The target is a YbaK/aminoacyl-tRNA synthetase-associated domain-containing protein from the unclassified Microgenomates group.

Target sequence: MEGKPPSARELDKKGILYKLVSHLNSAHTAEEAAREIGLRLGQIVKSLLVEGHRHPPILVLVPGDKKIHFGKLGKILGDKSVFLCSPERTLEVTGYPVGIVTPFGLKTQLPIIIEEIVLEKDEVAVSSGTWGFEIVLSVNELKKATEAKIALFTK

Starting nanobody, numbered sequentially along the chain: DVQLVESGGGLVQPGGSLRLSCAYSGSGFSDAIFDWYRQAPGKERELVAGISYSIIKYADSTNYADSVKGRFTISRDSAKNTVYLQMNSLKPEDTAVYYCNAGRWDDDELHEYWGQGTQVTVSS

In silico complex, binder last:
């Protein structure tokens, strides 16, 4: 199989500077991934699919040491009920199973929101969409690659 | 302390128009998620239209029930703390009590507020 995941191929096409970094396939949590690649937990950025009763799915990028504040996100999206999508819904919409969701190479083009605190970092890691590999890049390259909106929605 | 008061209901002939108002008192108008609901006798309450500010869009976002699309328009005026429902091309099946609802997030808790309702009757 070609050695690059679809996510990395998308970044190449966009001219984004990144590193593809391997780790043990058994590293299934943000804490484990951080330890394996030598980053702080807050530098691991999780990609989570959220949806509202009225709002269609969006992808939110959250640092590994924070959790979604659903009240703030509800206010941001203008929805009285927002929630994490099920594993089945996440796979259906993104093309990635939970645990390896990435903003790159998505099956469906989605709006993306990055938690504002992420931008205080210099370098971050996101999933590659393939177990055992992370994409490491500067926050400036992450912003460029995703064209995401920025908001405060964690706790 | 949030309070909602609807007005503008009345009797109108089919094909006519009405504008409902929902006056909001209290803080947080700009952050509130507004919906108009209606309930006809013997029927369940149903969503008609909603409006809220979307930070992602930098603009108000609106939505409508299929039964009213193209005929009803929801809007708001932040200077008057008022939400409007312009109802055009009214039909007998639009007859109902119309309720204004505001939802406000406080931390992880959603607080909802309801008006007392205003009657709309569409009849020849």
């Amino acid at each position: 199989m070609e050695g690059k995941p679809p996510s990395a191929r998308e970044l190449d096409k966009k001219g984004i500077l990144y590193k593809l970094v391997s780790h043990l396939n058994s590293a299934h949590t943000a804490e484990e991934a951080a330890r394996e690649i030598g980053l702080r937990l807050g530098q691991i950025v999780k990609s989570l699919l959220v949806e509202g009763h009225r709002h269609p799915p969006i992808l939110v990028l959250v640092p590994g040491d924070k959790k979604i504040h659903f009240g703030k996100l509800g206010k941001i999206l203008g929805d009285k009920s927002v929630f994490l999508c099920s594993p089945e819904r996440t796979l259906e919409v993104t093309g990635y199973p939970v645990g390896i969701v990435t903003p790159f190479g998505l099956k469906t083009q989605l709006p993306i929101i990055i938690e504002e605190i992420v931008l205080e970092k210099d370098e971050v890691a996101v999933s590659s969409g393939t177990w055992g590999f992370e994409i490491v890049l500067s926050v400036n390259e992450l912003k460029k690659a995703t064209e995401a909106k920025i908001a405060l929605f964690t706790k | 302390d949030v309070q909602l008061v609807e007005s503008g209901g009345g009797l109108v002939q089919p094909g006519g128009s009405l504008r409902l108002s929902c006056a909001y008192s209290g803080s947080g108008f700009s952050d509130a998620i507004f919906d108009w609901y209606r309930q006809a006798p013997g029927k369940e309450r149903e969503l008609v239209a909603g409006i809220s500010y979307s930070i992602i869009k930098y603009a108000d976002s609106t939505n409508y029930a299929d039964s009213v699309k193209g005929r009803f328009t929801i809007s708001r005026d932040s200077a008057k703390n008022t939400v409007y429902l312009q109802m055009n091309s009214l039909k007998p099946e639009d007859t109902a009590v119309y309720y204004c609802n505001a939802g406000r997030w406080d931390d992880d808790e959603l607080h909802e507020y309801w008006g007392q309702g205003t009657q709309v009757t569409v009849s020849s």

All structures and effects on binding described here were computed, and none was tested by experiment.

## Step 1: Position 56

With Ile56→Val in the binder's CDR2, the modelled interface improved. Isoleucine had rested against target Ile113 and Lys149. Valine, one carbon smaller, kept Ile113 and exchanged the lysine for Leu77 and Pro111, nonpolar partners suited to an aliphatic side chain. Binder Ser54 also gained a hydrogen bond to target His55, while binder Asp107 lost its packing against target His69. This variant became the template, the best design so far and the basis for further changes.

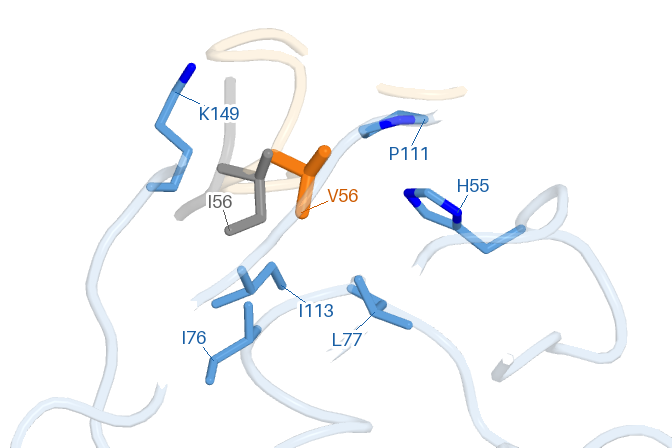
Ile56→Val, with the old side chain in gray, the new one in orange and target residues, including Leu77, Pro111 and Ile113, in blue. In every panel, a dashed line is a polar contact in that particular model; the text follows the consensus of the predictions, so the two can differ.

## Step 2: Positions 55 and 103

Ile55→Glu/Gly103→Phe made the modelled interface deteriorate sharply. Glutamate preserved the backbone hydrogen bond and packing with target Ile76, and phenylalanine leaned on target Lys80, which glycine had only grazed. However, binder Asn101 lost its hydrogen bond to Lys80, and the bond to target His69 passed from binder Asp107 to Asp108. Either a charge beside nonpolar Ile76 or crowding near Lys80 could have been responsible. The template was kept.

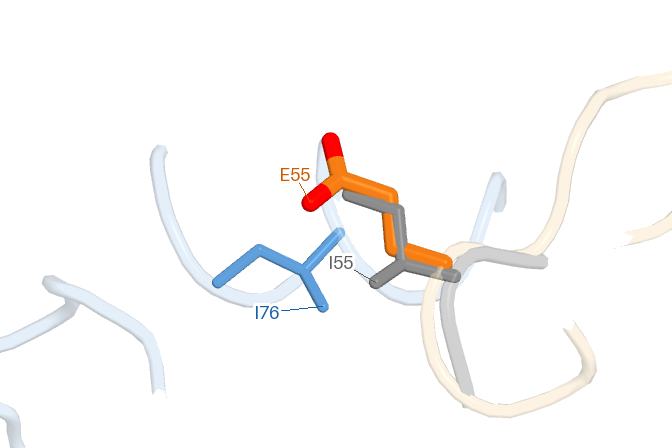
Ile55→Glu beside target Ile76.

## Step 3: Alanine at 103

The modelled interface deteriorated with Gly103→Ala alone, and the change was dropped. The added methyl group in CDR3 made fuller contact with target Lys80, but binder Ser54 lost its bond to target His55, and binder Val56 left target Leu77. Even this small side chain may have shifted how the nanobody sat.

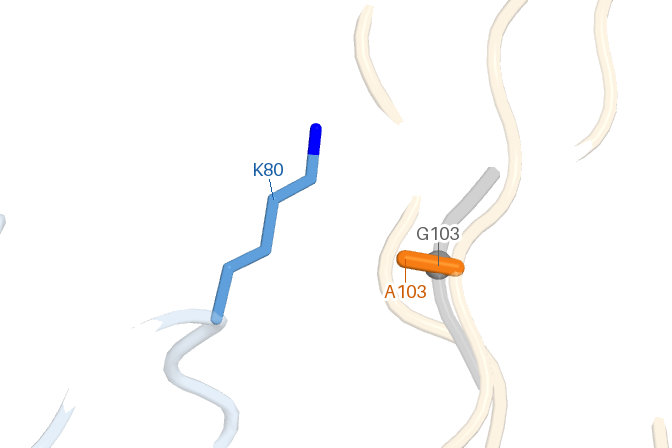
Gly103→Ala next to target Lys80.

## Step 4: Position 31

After Asp31→Gln in CDR1, the modelled interface deteriorated greatly. Aspartate had lain against target Lys75 and formed a salt bridge with it, whereas the variant could not be placed reliably on the target. Glutamine can form hydrogen bonds but is neutral, so the negative charge probably mattered. Asp31 stayed.

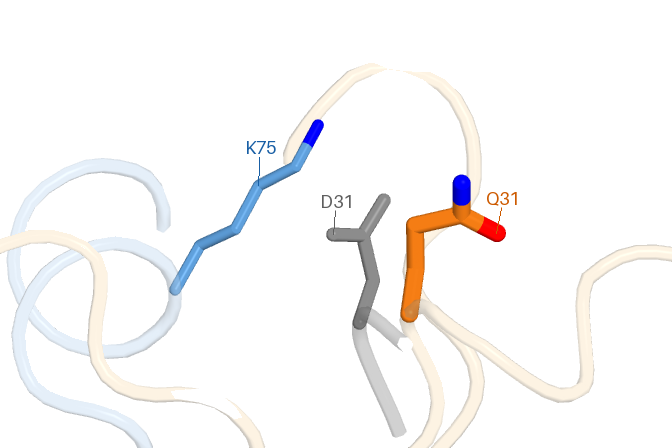
Asp31→Gln with target Lys75.

## Step 5: Positions 107 and 110

The CDR3 pair Asp107→Ser/Leu110→Met caused a large deterioration in the modelled interface and was discarded. Serine made no lasting contact where aspartate had hydrogen-bonded to target His69, while methionine lay against target Lys80 as leucine had. The contacts of binder Ser54 with target His55 and binder Val56 with target Leu77 also disappeared. The missing His69 bond was a plausible cause, but neither change was tested alone.

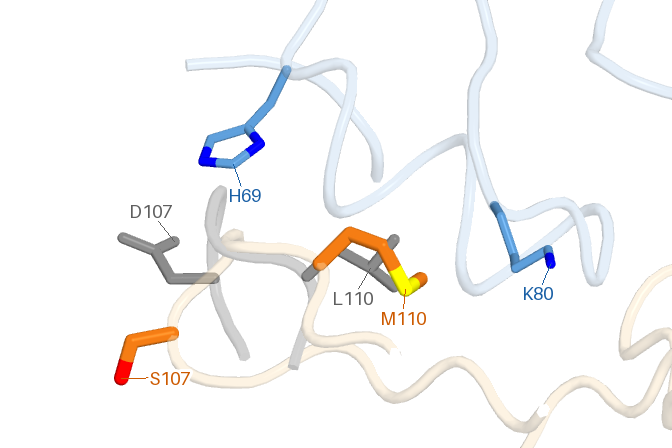
Asp107→Ser/Leu110→Met near target His69 and Lys80.

## Step 6: Positions 52, 55, 58 and 103

Under Ser52→Gly/Ile55→Ser/Tyr58→Trp/Gly103→Arg, the modelled interface deteriorated severely. In the template, Ser52 had hydrogen-bonded to target Arg54 and the Gly78 backbone, while binder Ile55 and Tyr58 had rested on target Ile76 and Lys149, respectively. No dependable binding arrangement emerged, so the lost hydroxyl at 52 and a positive charge near target Lys80 remained only possible explanations. Nothing was carried forward.

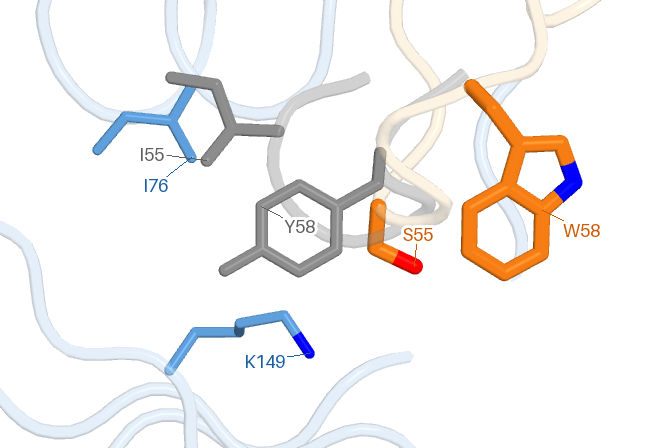
Ile55→Ser/Tyr58→Trp, overlaid on the template's pose, with target Ile76 and Lys149.

## Step 7: Positions 52, 54, 58 and 105

The modelled interface deteriorated markedly with Ser52→Phe/Ser54→Arg/Tyr58→Phe/Trp105→Asp, leaving the template in place. Binder Trp105 had covered target Gly71, Gly74, Lys75 and Lys80 and hydrogen-bonded to the Asp79 backbone. Glycines leave a helix surface open to a broad ring, which aspartate cannot mimic. Both hydrogen-bonding serines were replaced too, and the variant's position was uncertain, so no single change could be blamed.

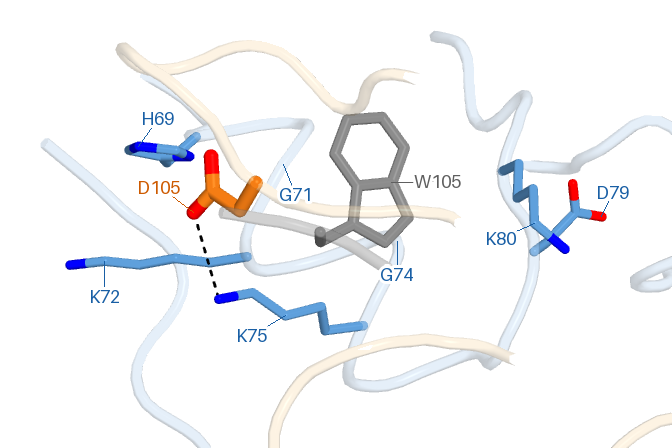
Trp105→Asp among target Gly71, Gly74, Lys75, Asp79 and Lys80.

## Step 8: Positions 35 and 105

Asp35→Tyr/Trp105→Ser led the modelled interface to deteriorate steeply and was not kept. Binder Asp35 had formed salt bridges with both target Arg54 and Lys80. The pair removed that charge together with the large ring at 105, and either loss might explain why the model found no convincing placement.

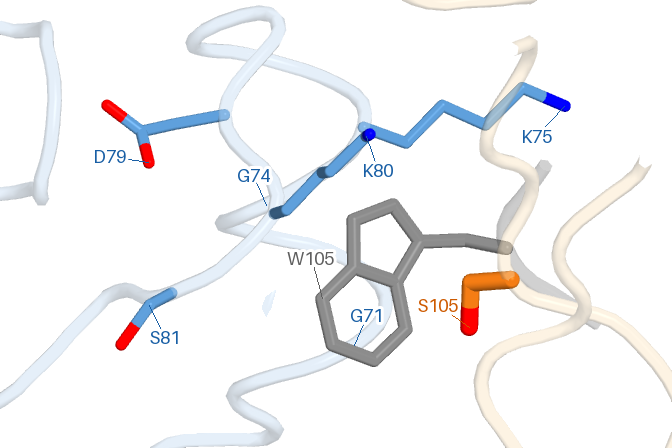
Trp105→Ser, superimposed on the template's pose, near target Gly71, Gly74, Lys75 and Lys80.

## Step 9: Positions 34, 51, 55 and 110

With Phe34→Trp/Ile51→Leu/Ile55→Ser/Leu110→Glu, the modelled interface deteriorated heavily. Binder Phe34 and Ile51 had only brushed target Arg54, whereas binder Ile55 and Leu110 had packed against target Ile76 and Lys80, respectively. The new contacts could not be established. Polar replacements may have weakened that packing, or the other two changes may have disturbed the nanobody's own structure. The template stood.

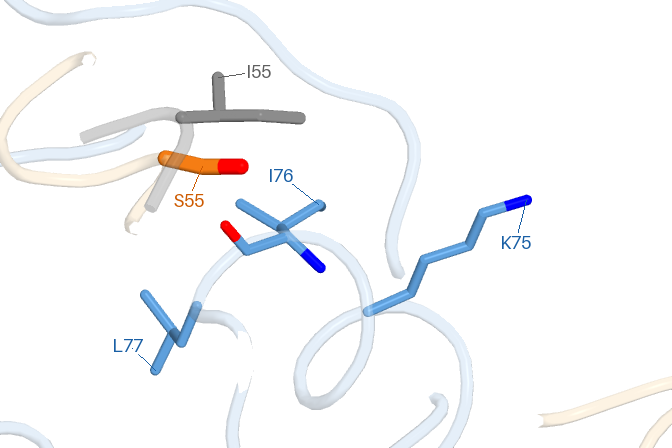
Ile55→Ser, laid over the template's pose, beside target Lys75, Ile76 and Leu77.

## Step 10: Position 33

On its own, Ile33→Tyr made the modelled interface deteriorate sharply. This CDR1 isoleucine had nestled against the target loop of Gly78, Asp79 and Lys80. The tyrosine variant had no reliable orientation, suggesting that the longer, rigid ring fitted poorly there. Ile33 was retained.

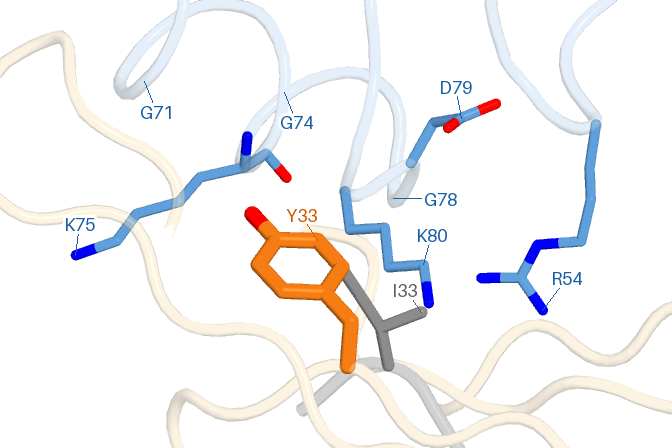
Ile33→Tyr with target residues including Gly78, Asp79 and Lys80.

## Step 11: Serine at 103

Gly103→Ser brought a large deterioration of the modelled interface. Serine added packing and a hydrogen bond to target Lys80, while binder Ser54 lost its bond to target His55. These contacts did not explain the size of the decline. Together with the alanine result, it suggested a need for glycine's small size or backbone freedom, and glycine stayed.

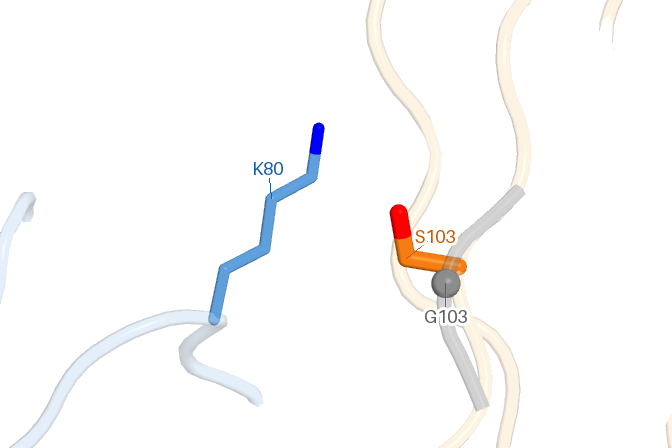
Gly103→Ser beside target Lys80.

## Step 12: Positions 35, 50, 51 and 107

Following Asp35→Glu/Gly50→Glu/Ile51→Gln/Asp107→Leu, the modelled interface deteriorated greatly, and the set was discarded. Glutamate at 35 preserved the charge that had paired with target Arg54 and Lys80 but lengthened its reach. Binder positions 50 and 51 had scarcely met target Arg54, and leucine's side chain could not reproduce the hydrogen bond from 107 to target His69. Without a trustworthy complex, the cause remained unresolved.

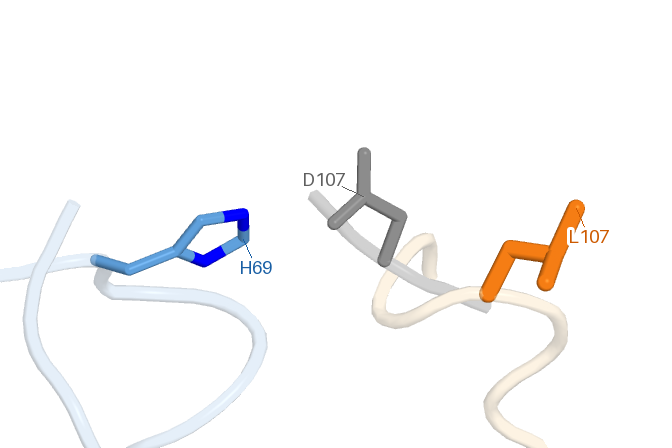
Asp107→Leu next to target His69.

## Step 13: Positions 54 and 55

The modelled interface improved with Ser54→Asp/Ile55→Phe, which became the new template. Aspartate maintained the hydrogen bond to target His55. Phenylalanine kept the backbone bond and packing with target Ile76 and also reached the strand residues Lys149, Ile150 and Ala151. Binder Val56 left target Leu77 but gained a backbone hydrogen bond with target Lys149, and binder Asp108 gained a bond to target His69. A ring spanning helix and strand plausibly helped, although its effect was not separated from the aspartate's.

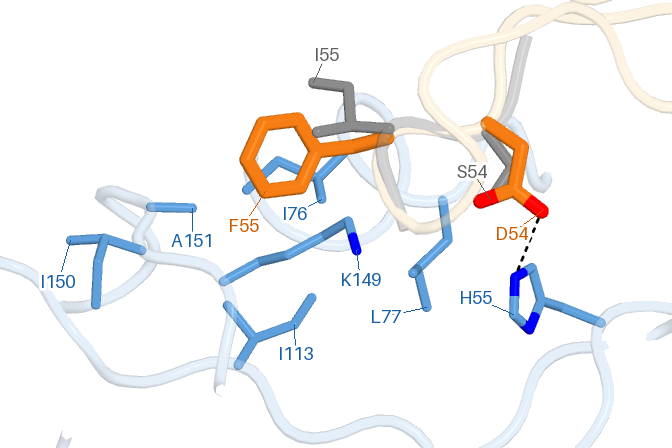
Ser54→Asp/Ile55→Phe with target His55, Ile76, Lys149, Ile150 and Ala151.

## Step 14: Positions 54, 105, 107 and 112

Asp54→Val/Trp105→Glu/Asp107→His/Glu112→Asp caused the modelled interface to deteriorate severely. The changes replaced hydrogen-bond partners of target His55 and His69, removed the ring from the target helix and shortened an acid paired with target Lys80. Any of these could have contributed to the variant's uncertain placement, and none was adopted.

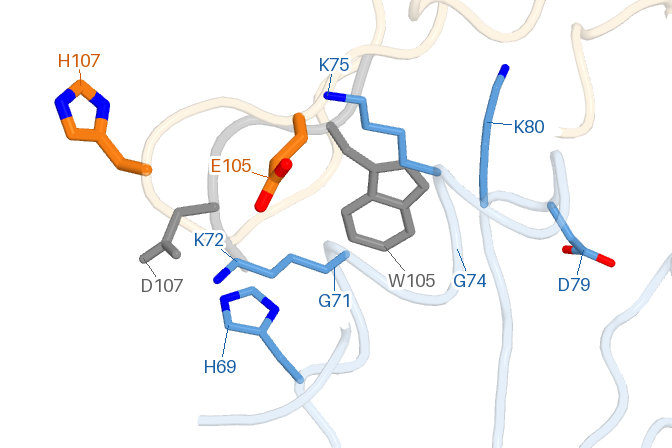
Trp105→Glu/Asp107→His near target His69, Gly71, Gly74, Lys75 and Lys80.

## Step 15: Positions 35, 50, 55 and 58

With Asp35→Arg/Gly50→Asp/Phe55→His/Tyr58→Phe, the modelled interface deteriorated markedly. Arginine put a positive charge where aspartate had bridged target Arg54 and Lys80, and histidine offered a smaller, more polar ring to target Ile76 and the neighbouring strand. Repulsion and poorer packing were reasonable guesses, but no reliable arrangement was available to check them. The template was unchanged.

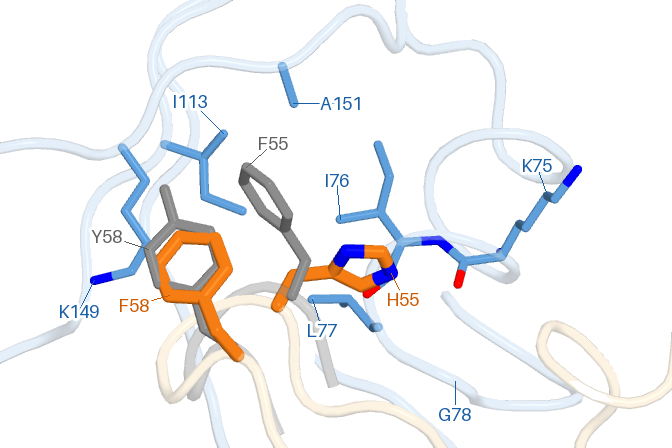
Phe55→His/Tyr58→Phe, overlaid on the template's pose, with target Ile76, Lys149 and Ala151.

## Step 16: Positions 55 to 58

After Phe55→Tyr/Val56→Ile/Lys57→Ile/Tyr58→Gly, the modelled interface improved, and all four changes entered the template. Tyrosine kept phenylalanine's contacts and added a hydrogen bond to the backbone of target Ile150. The restored Ile56 gave up the backbone bond with target Lys149 but packed against target Ile58, Leu77, Pro111 and Ile113, of which valine had reached only Pro111. Binder position 57 made no stable contact before or after, and Gly58 lacked the former packing on target Lys149.

The gain could not be assigned to one change. Since valine had been preferred in step 1, the best size at 56 may have depended on its neighbours.

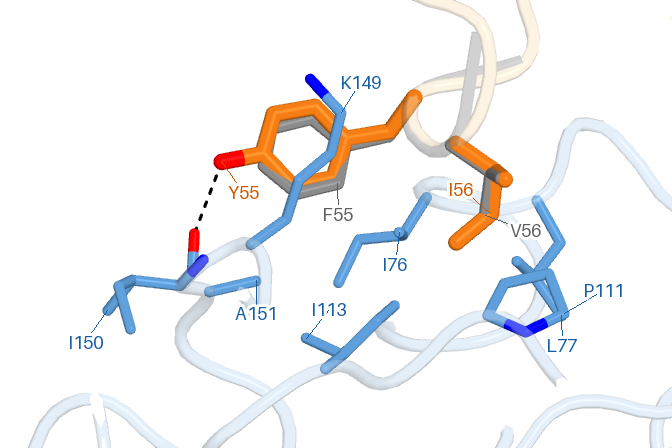
Phe55→Tyr/Val56→Ile among target Ile76, Leu77, Pro111, Ile113 and Ile150.

## Step 17: Positions 52, 55, 56 and 105

The modelled interface deteriorated steeply with Ser52→Gly/Tyr55→Pro/Ile56→Val/Trp105→Phe, so the template was retained. Glycine lost serine's hold on target Gly78. Proline, which has no backbone NH, still touched target Ile76 but lost the backbone bond and the strand contacts, while valine left the nonpolar patch for target Lys149. Phenylalanine stayed on the helix without tryptophan's links to target Asp79 and Lys80.

Binder Asp31 and Asp107 also lost their respective target partners, Lys75 and His69. New packing between binder Asp108 and target Lys72 apparently could not offset such widespread losses.

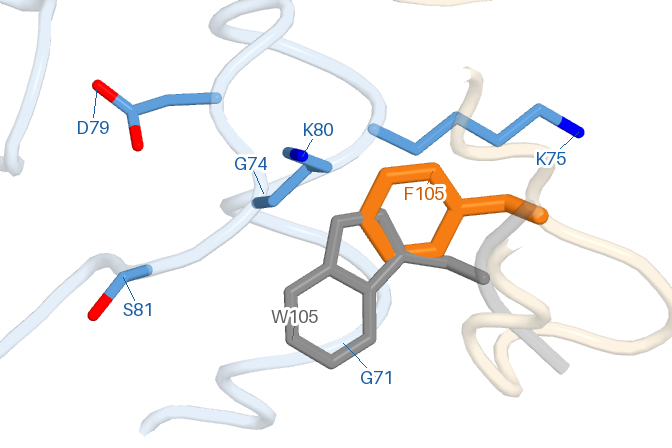
Trp105→Phe with target Gly71, Gly74, Lys75, Asp79 and Lys80.

## What the predictions favor

The best design came from step 16, and its confidently modelled interface was greatly improved over the start. Its net changes were Ser54→Asp/Ile55→Tyr/Lys57→Ile/Tyr58→Gly.

Final sequence: DVQLVESGGGLVQPGGSLRLSCAYSGSGFSDAIFDWYRQAPGKERELVAGISYDYIIGADSTNYADSVKGRFTISRDSAKNTVYLQMNSLKPEDTAVYYCNAGRWDDDELHEYWGQGTQVTVSS

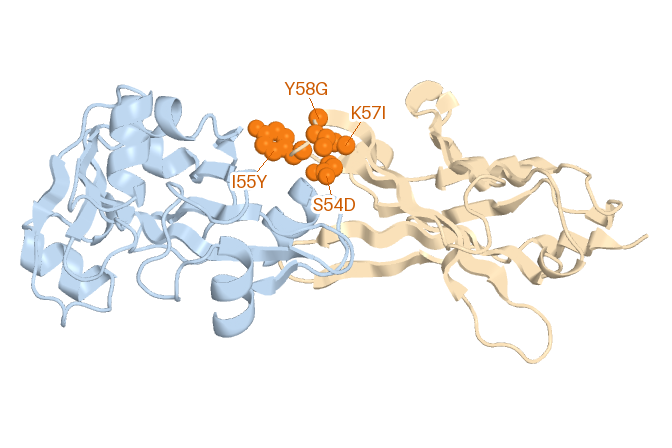
The whole final complex, with the target in pale blue, the binder in pale orange and side chains that differ from the start as orange spheres.

In CDR2, the predictions favored tyrosine or phenylalanine at 55, reaching from target Ile76 to the Lys149–Ala151 strand with the backbone hydrogen bond intact. Beside it, the better designs had a branched aliphatic residue at 56, a partner for target His55 at 54 and serine at 52 against target Gly78. Binder positions 57 and 58 needed no steady contact.

Elsewhere, the favored designs met the target's basic side chains with binder acids: Asp31 for Lys75, Asp35 for Arg54 and Lys80, Asp108 for Lys155 and Glu112 for Lys80. Binder Asn63, Asn101 and Asp107 supplied hydrogen bonds, while Ile33, Trp105 and Leu110 supplied nonpolar packing.

The clearest things to avoid, each predicted from single changes, were a neutral amide at 31, a bulky ring at 33 and even a small side chain at 103. Replacing Asp35, Ser52, Trp105, Asp107 or Leu110 was also disfavored, though only ever in combination with other changes.